# Nanobody Recognition of a HicA Family Toxin

The target is a HicA family toxin, the toxic component of a type II toxin-antitoxin system. The site considered here spans helices and adjoining loops, and presents a mixture of nonpolar, polar and basic side chains.

Target sequence: MKVPRNISGNDLISYLISIGFQKVRQTGSHVRLELVVHGELFGITVPLHDPLKVGTLSNIIKDVAQKTGKDWMKIIEEL

Starting nanobody (VHH) sequence: EVQLVESGGGLVQPGGSLRLSCAASGFTFSDYHMSWVRQAPGKGLEWIGTIAIFGFTQYNPSLKSLVTISRDNSKNTLYLQMNSLRAEDTATYYCAATKDADDPGDIDGFDYWGQGTTVTVSS

Co-folded model of the target and the binder:
């Protein structure tokens, strides 16, 4: 599997919106997104860095995969 | 108990190549971002790069062309390939692990450290 390089905060935000997240606020260089999953609110914060640090990117992908049930390999392919 | 054990260090001629390994035990290796850091004699710690839990890599820009980091989760092993070695690459090389750090270049955030393996580049 080919792992993309240089993913920005804006790239990740666009992806998250495409899978149903809504951007709910921005505080400085941080954007809050939310998704309702099985009646519960799931929120994440994405920094607007270009590129994102790989720890930040990986931790967000892990959280999204766990909460949505989506395979992290599919998430990486769709970025 | 957590252990990180580096190996593969030694004496190498300038222009040579060397592959270091870091064997991990005592934690779920696939859940951790893994990093290489080095310390030349009389110098501070220098972050080399990190390979994150899904294989994303990030390198110190000054070293990016000389090194490649990889991991094998089935063997709980982290690797560092170094090419075109120079005398200034003489250092002790450490592996390190972190689970939740957002910035893998922030070495203060590393949870576990190995004891290091020494690489000497000399004629």
């Amino acid at each position: 599997m080919k792992v993309p390089r240089n993913i920005s905060g804006n790239d990740l935000i666009s992806y998250l919106i495409s899978i149903g997240f809504q951007k709910v606020r921005q505080t400085g260089s941080h954007v809050r997104l939310e998704l309702v999953v099985h009646g519960e609110l799931f929120g994440i914060t994405v920094p607007l860095h270009d590129p994102l640090k790989v720890g930040t990117l990986s931790n967000i992908i892990k959280d999204v995969a766990q909460k949505t049930g989506k395979d992290w390999m599919k998430i990486i392919e769709e970025l | 108990e957590v252990q990180l054990v580096e190996s593969g260090g030694g004496l190498v001629q300038p222009g040579g190549s060397l592959r270091l390994s870091c064997a991990a035990s005592g934690f779920t290796f696939s859940d951790y971002h893994m990093s290489w850091v080095r310390q030349a004699p009389g110098k501070g710690l220098e972050w080399i790069g990190t390979i994150a839990i899904f294989g994303f890599t990030q390198y110190n820009p000054s070293l990016k062309s000389l090194v490649t980091i990889s991991r094998d989760n089935s063997k709980n092993t982290l690797y560092l390939q170094m090419n075109s070695l120079r005398a200034e690459d003489t250092a002790t090389y450490y592996c390190a692990a972190t689970k939740d750090a957002d910035d893998p270049g922030d070495i203060d955030g590393f949870d576990y450290w190995g004891q290091g393996t020494t690489v000497t580049v000399s004629s």

All structures and outcomes described here are computed, not measured, and each variant is judged by its predicted interface. Residues are numbered sequentially along each chain, without an antibody numbering scheme. Every round alters the template, the best binder so far. The first template is the starting nanobody, which the calculation cannot place reliably on the toxin.

## Round 1: F56P

Proline replaces Phe56 in the binder's CDR2, where no contacts can yet be assigned. The variant scores below the template and is set aside. Its placement is also uncertain, so contacts cannot explain the decline.

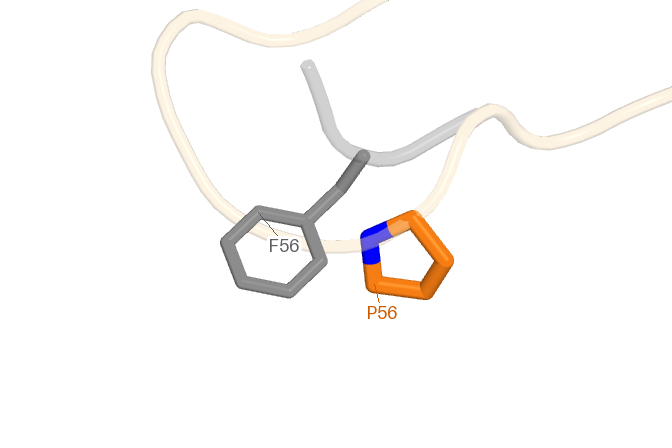
The F56P substitution, with the old binder laid onto the new pose, the old side chain gray and the new one orange; target residues, blue in close-ups, are too distant to be drawn here. Dashes in these pictures mark polar contacts in a single prediction; the discussion ignores those that don't recur across predictions.

## Round 2: A52S

This substitution adds a hydroxyl to Ala52 of CDR2, whose partners are likewise undefined. The variant scores about level with the template, which is retained. No dependable pose emerges, and the result suggests only that a small addition here costs little.

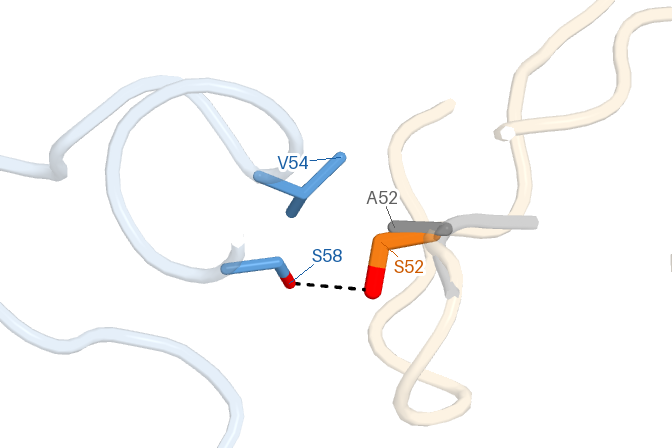
A52S, shown with target Val54 and Ser58.

## Round 3: A52E/G55W/P104H

Ala52 and Gly55 of CDR2 and Pro104 of CDR3, none with assignable contacts, all receive larger side chains. The combination is disfavored by the calculation and dropped. The binding geometry stays unresolved, and the penalty cannot be traced to any one substitution.

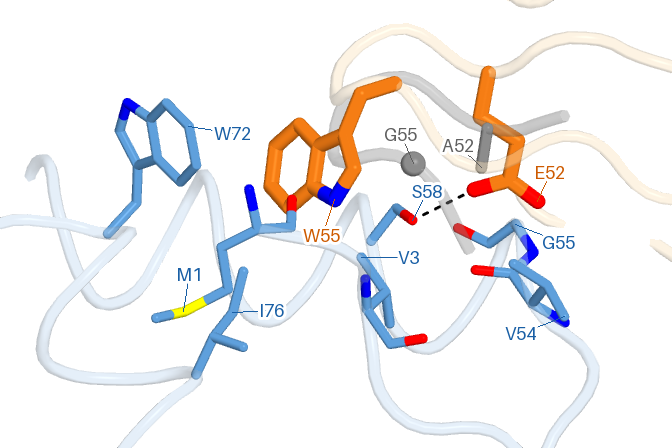
G55W and A52E, with target residues including Val3, Val54, Ser58 and Trp72.

## Round 4: Q58E

Gln58 of CDR2, also without defined partners, exchanges its amide for a carboxylate. The variant outperforms the template in silico and takes its place.

The complex now has a credible pose, in which binder Glu58 forms a salt bridge with target Lys53 and rests against target Val54. Because glutamine and glutamate are nearly the same shape, the gain probably comes from placing negative charge beside a basic loop.

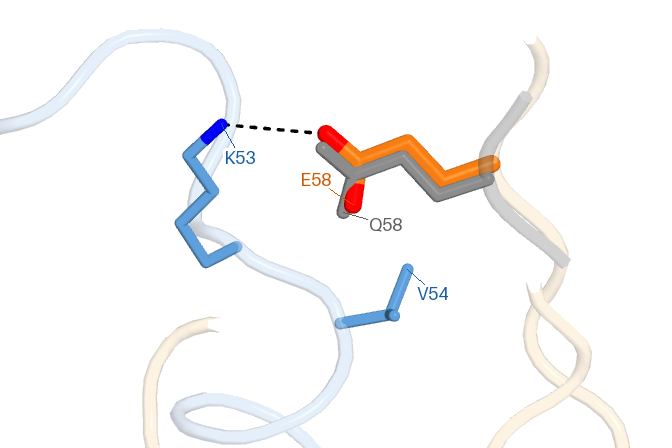
Q58E, shown with target Lys53 and Val54.

## Round 5: T57I/A101S/D102G

In the template, Thr57 grazes target Arg5 and Val54, while Ala101 brushes target Gly55, Thr56 and Asn59. Binder Asp102 shares a main-chain hydrogen bond with target Thr56. Replacing all three leaves the computed standing about the same, and none of the substitutions is kept.

Binder Gly102 preserves the main-chain bond, which needs no side chain, and Ile57 and Ser101 remain peripheral. Among other shifts, binder His33 gains a hydrogen bond to target Asn59 as binder Asp100 loses its salt bridge to target Lys62. Gains and losses may cancel.

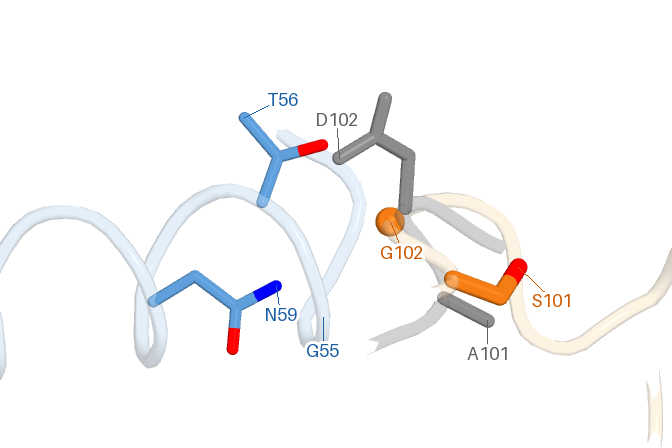
D102G and A101S, with target Gly55, Thr56 and Asn59.

## Round 6: F56I

Isoleucine replaces binder Phe56, whose ring lies against target Val3, Pro4, Val54, Leu57, Ile61 and Ile76. The variant underperforms in silico, so phenylalanine stays. The binder can no longer be placed with confidence. Hydrophobicity alone seems insufficient: isoleucine, like proline earlier, probably lacks the reach and breadth to cover this nonpolar patch.

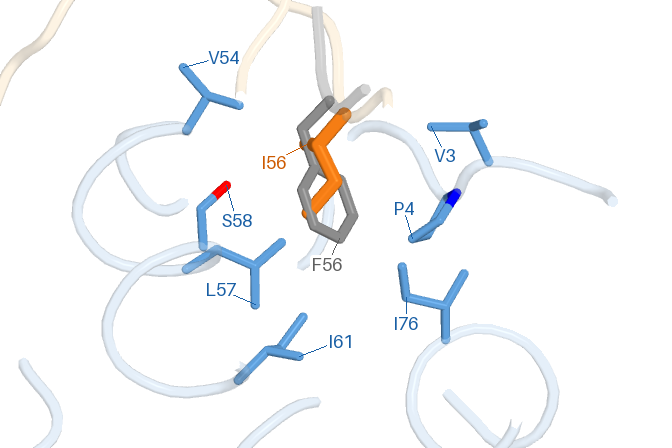
F56I, with target Val3, Pro4, Val54, Leu57, Ser58, Ile61 and Ile76.

## Round 7: A52Y

Binder Ala52, which sits against target Val54, becomes tyrosine. The variant scores far below the template and is discarded. Its pose is undefined, plausibly because a phenolic ring cannot fit where a methyl group lies close to the toxin.

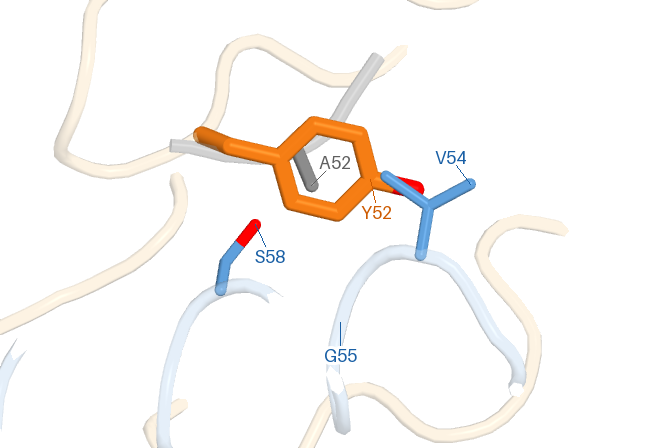
A52Y, shown with target Val54, Gly55 and Ser58.

## Round 8: A52L

The same alanine, in contact with target Val54, now becomes leucine. This substitution is strongly disfavored by the calculation, and alanine remains. Again no reliable pose results. With aromatic and aliphatic bulk both costly, and serine neutral in the starting design, size is the likely constraint.

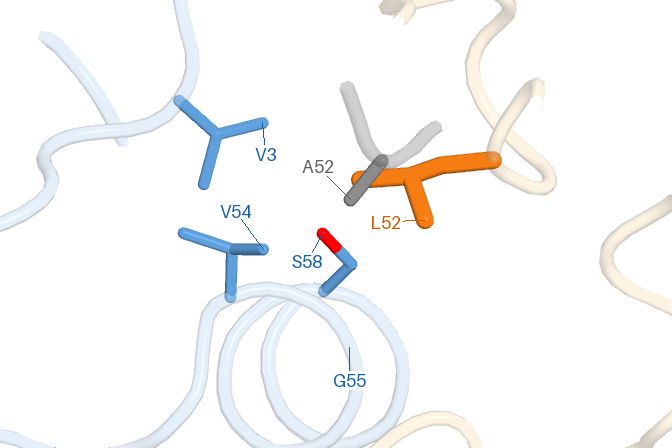
A52L, with target Val3, Val54, Gly55 and Ser58.

## Round 9: T50G/I53V/F54M

Three CDR2 residues change together. Thr50 has no consistent partner, Ile53 meets target Ser58, and Phe54 covers target Ser58, Ile61, Lys62, Trp72 and Ile76. The variant underperforms by a wide margin in silico and is not carried forward.

Its position on the toxin becomes uncertain. Reduced packing or a loosened loop could be responsible, but the three effects cannot be separated.

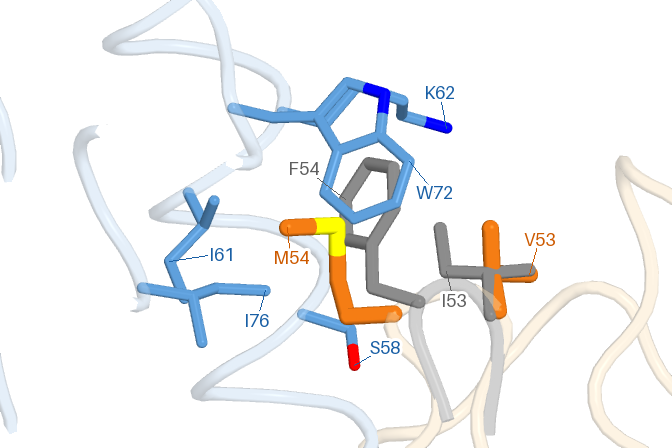
F54M and I53V, with the variant laid onto the earlier design's pose beside target Ser58, Ile61, Lys62, Trp72 and Ile76.

## Round 10: A101S

Ala101 of CDR3, in glancing contact with target Gly55, Thr56 and Asn59, is changed to serine on its own. The calculation shows no clear preference, and the template stands.

Serine still skims target Gly55 and Asn59. Binder Glu58 loses its salt bridge to target Lys53, and binder Asp102 its main-chain bond to target Thr56. The contacts do not explain why these losses cost so little.

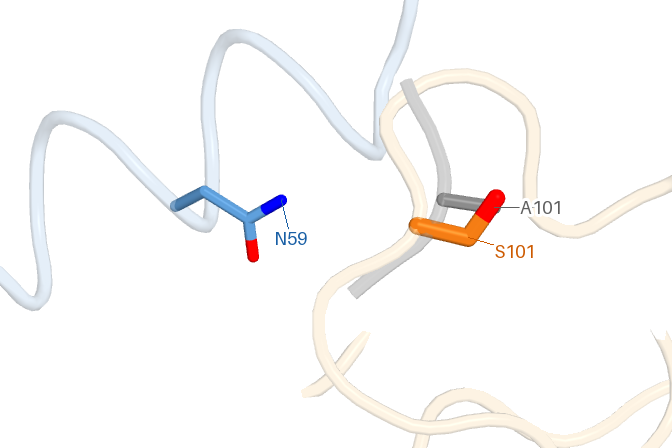
A101S, shown with target Asn59.

## Round 11: T50F

Phenylalanine replaces binder Thr50, which makes no persistent contact with the toxin. The variant scores below the template and is rejected. The pose loses definition, perhaps because a large ring crowds neighboring residues or the target surface. A position can evidently matter without contributing contacts of its own.

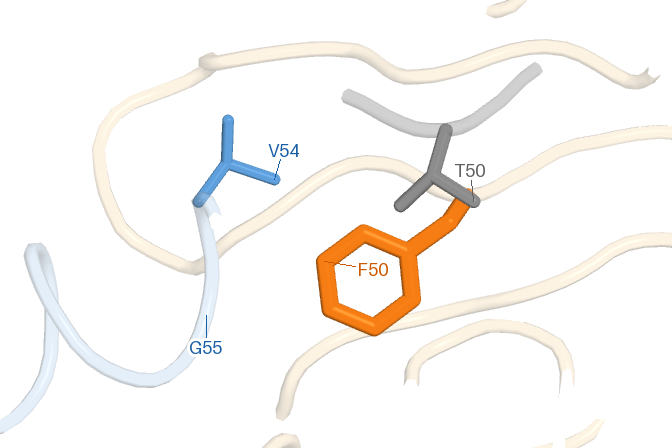
T50F, shown with target Val54 and Gly55.

## Round 12: A101G

This substitution removes the methyl group of binder Ala101, a residue that only brushes target Gly55, Thr56 and Asn59. The variant is favored by the calculation and becomes the template.

Gly101 itself makes only light contact. Elsewhere, binder His33 gains a hydrogen bond to target Asn59, while binder Asp100 loses its salt bridge to target Lys62 and binder Pro104 its packing against target Gly55. Glycine may let CDR3 adopt a conformation less accessible to alanine or serine. The His33 bond alone is an incomplete explanation, since it also appears in round 5 without net benefit.

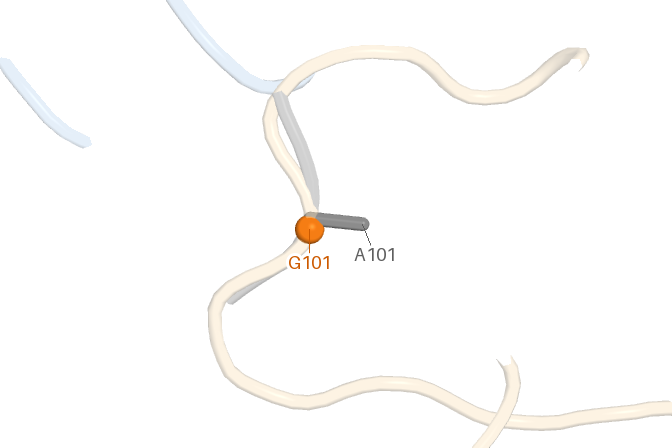
A101G, with no target residue near enough to be drawn.

## Round 13: H33F

His33 of CDR1 lies against target Gly55 and hydrogen-bonds to target Asn59. With phenylalanine in its place, the variant scores far below the template, so histidine is kept. No trustworthy pose remains. Phenylalanine offers a somewhat larger ring without nitrogen atoms, which suggests that hydrogen bonding and close fit matter here beyond aromatic character.

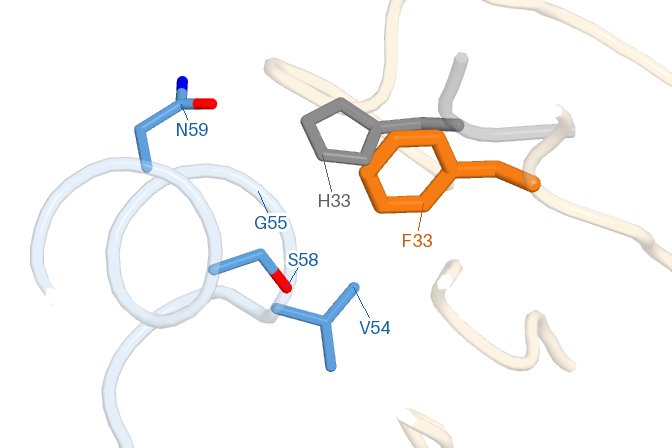
H33F, with target Val54, Gly55, Ser58 and Asn59.

## Round 14: T57Y

Binder Thr57, now in only marginal contact with target Val54, becomes tyrosine. The variant scores above the template and succeeds it.

Tyr57 packs against target Arg5 and forms a backbone hydrogen bond with it, although binder Glu58 gives up a hydrogen bond to the main chain of target Val54. An aromatic ring is a good partner for arginine's long side chain and flat guanidinium group, and this added contact probably outweighs the loss.

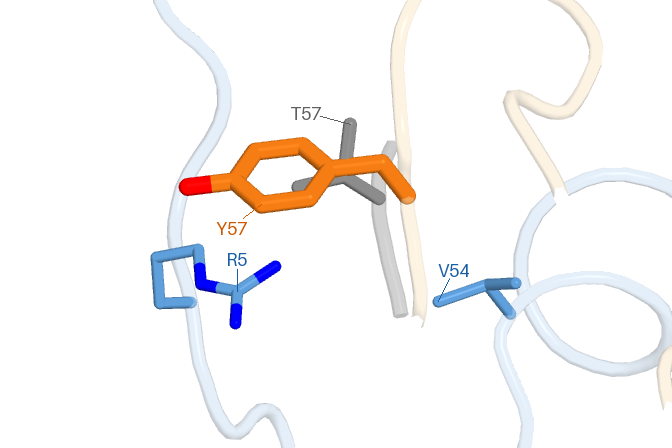
T57Y, shown with target Arg5 and Val54.

## Round 15: F110M

Methionine replaces Phe110, a CDR3 residue with no regular partner on the toxin. The two designs perform about equally in silico, and the template is unchanged. Met110 also stays out of the interface, consistent with the indifference. The salt bridge from binder Glu58 to target Lys53, absent in the template, reappears without evident benefit.

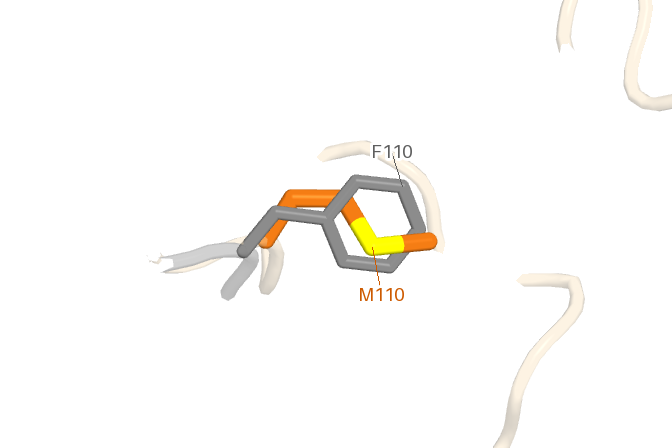
F110M, with no target residue close enough to appear.

## Round 16: H33D

Binder His33, the partner of target Gly55 and Asn59, is changed to aspartate. The variant is heavily disfavored by the calculation and is dropped.

Asp33 scarcely reaches target Gly55 and makes no bond to Asn59. Binder Ala52 and Phe56 also lose contact with target Val54 and Ser58, respectively, and new polar contacts from binder Glu58 and Asp102 do not compensate. Together with H33F, this implies a need for both a ring and a hydrogen-bonding group, which histidine combines.

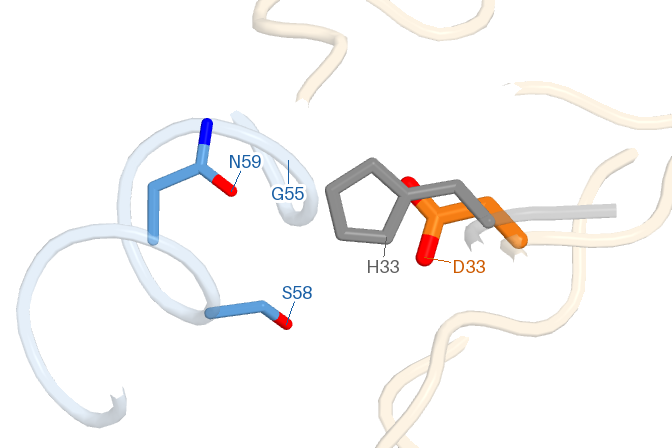
H33D, with target Gly55, Ser58 and Asn59.

## Round 17: F54L/T98D/G105S

Binder Phe54 contacts target Ser58, Ile61, Lys62, Trp72 and Ile76, whereas Thr98 and Gly105 of CDR3 have no lasting contacts. The triple variant outperforms the template in silico, and all three substitutions are carried forward.

Leu54 covers a smaller area, comprising target Ile61, Lys62 and Trp72, and neither Asp98 nor Ser105 engages the toxin consistently. Binder Asp31 gains a salt bridge to target Lys62, and binder Asp102 gains a main-chain bond to target Gly55 and packing against Thr56. In exchange, binder Ala52, Asp102 and Pro104 lose interactions with target Val54, Asn59 and Lys53, respectively. The benefit may come from a resettling of the loops, but no single substitution can be credited.

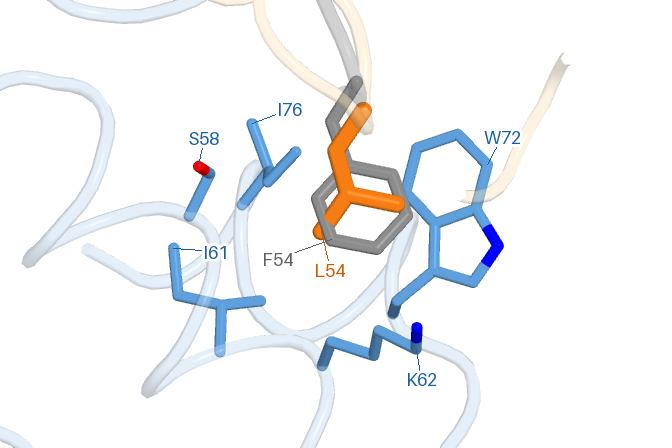
F54L, with target Ser58, Ile61, Lys62, Trp72 and Ile76.

## Round 18: Y57V

Valine replaces binder Tyr57, which both packs against and hydrogen-bonds to target Arg5. The variant scores far below the template, and tyrosine is retained.

Val57 loses the arginine and merely grazes target Val54. Binder Ala52, Glu58 and Asp102 recover earlier contacts, to little avail. Threonine, isoleucine and valine all remain peripheral at this position, suggesting that β-branched side chains lack the reach or flat surface to engage Arg5.

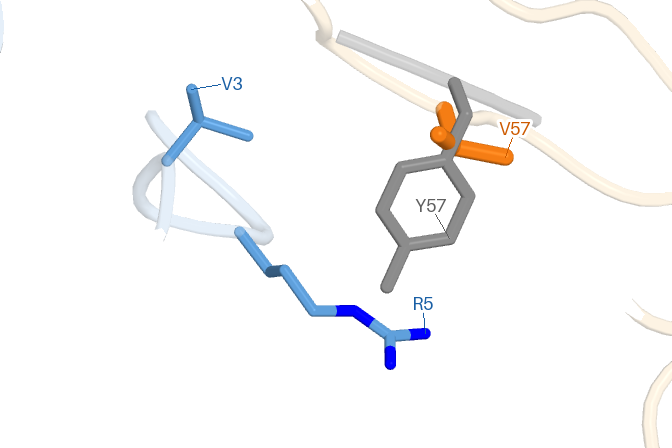
Y57V, shown with target Val3 and Arg5.

## The resulting design

The best design is the template from round 17, which differs from the start by F54L/T57Y/Q58E/T98D/A101G/G105S. It scores far above the starting nanobody and its interface is predicted with confidence, although whether it binds in an experiment is unknown.

Final sequence: EVQLVESGGGLVQPGGSLRLSCAASGFTFSDYHMSWVRQAPGKGLEWIGTIAILGFYEYNPSLKSLVTISRDNSKNTLYLQMNSLRAEDTATYYCAADKDGDDPSDIDGFDYWGQGTTVTVSS

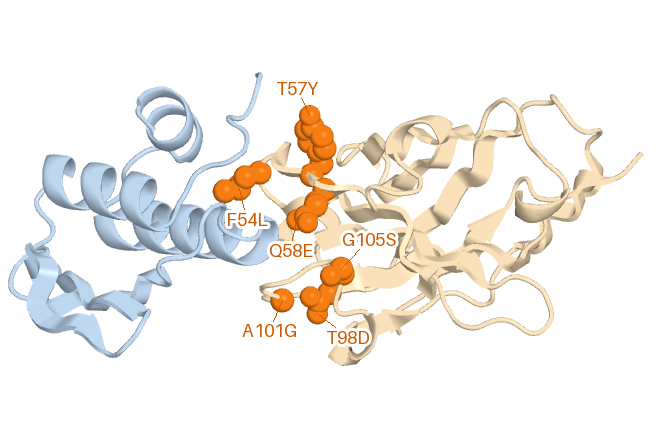
The whole final complex, with the target pale blue, the binder pale orange and the side chains that differ from the start as orange spheres.

## What the target asks of a binder

The predictions favor a hydrophobic center supplied by CDR2. Binder Phe56 covers the patch formed by target Val3, Pro4, Val54, Leu57, Ile61 and Ile76. Beside it, binder Ile53 meets target Ser58 and Lys62, and a sizable nonpolar residue at position 54, leucine in the best design, meets target Ile61, Lys62 and Trp72. Tyrosine at binder position 57 extends the interface to target Arg5.

Around this center, the calculation prefers polar and acidic partners. Binder His33 hydrogen-bonds to target Asn59, and binder Asp31 pairs with target Lys62. Glutamate is favored over glutamine at binder position 58, although its salt bridge comes and goes, and in the final model it simply rests on target Val54. CDR3 works largely through its backbone, with residues 100 to 102 bonding to target Gly55, Thr56 and Asn59, and glycine preferred at 101. Binder Asp103 and Pro104 add packing against target Lys53 and Val54.

The changes to avoid, on these predictions, are bulky side chains at binder positions 50 and 52, loss of the aromatic ring at 56 or 57, and replacements for His33 that keep only its aromaticity or only its polarity.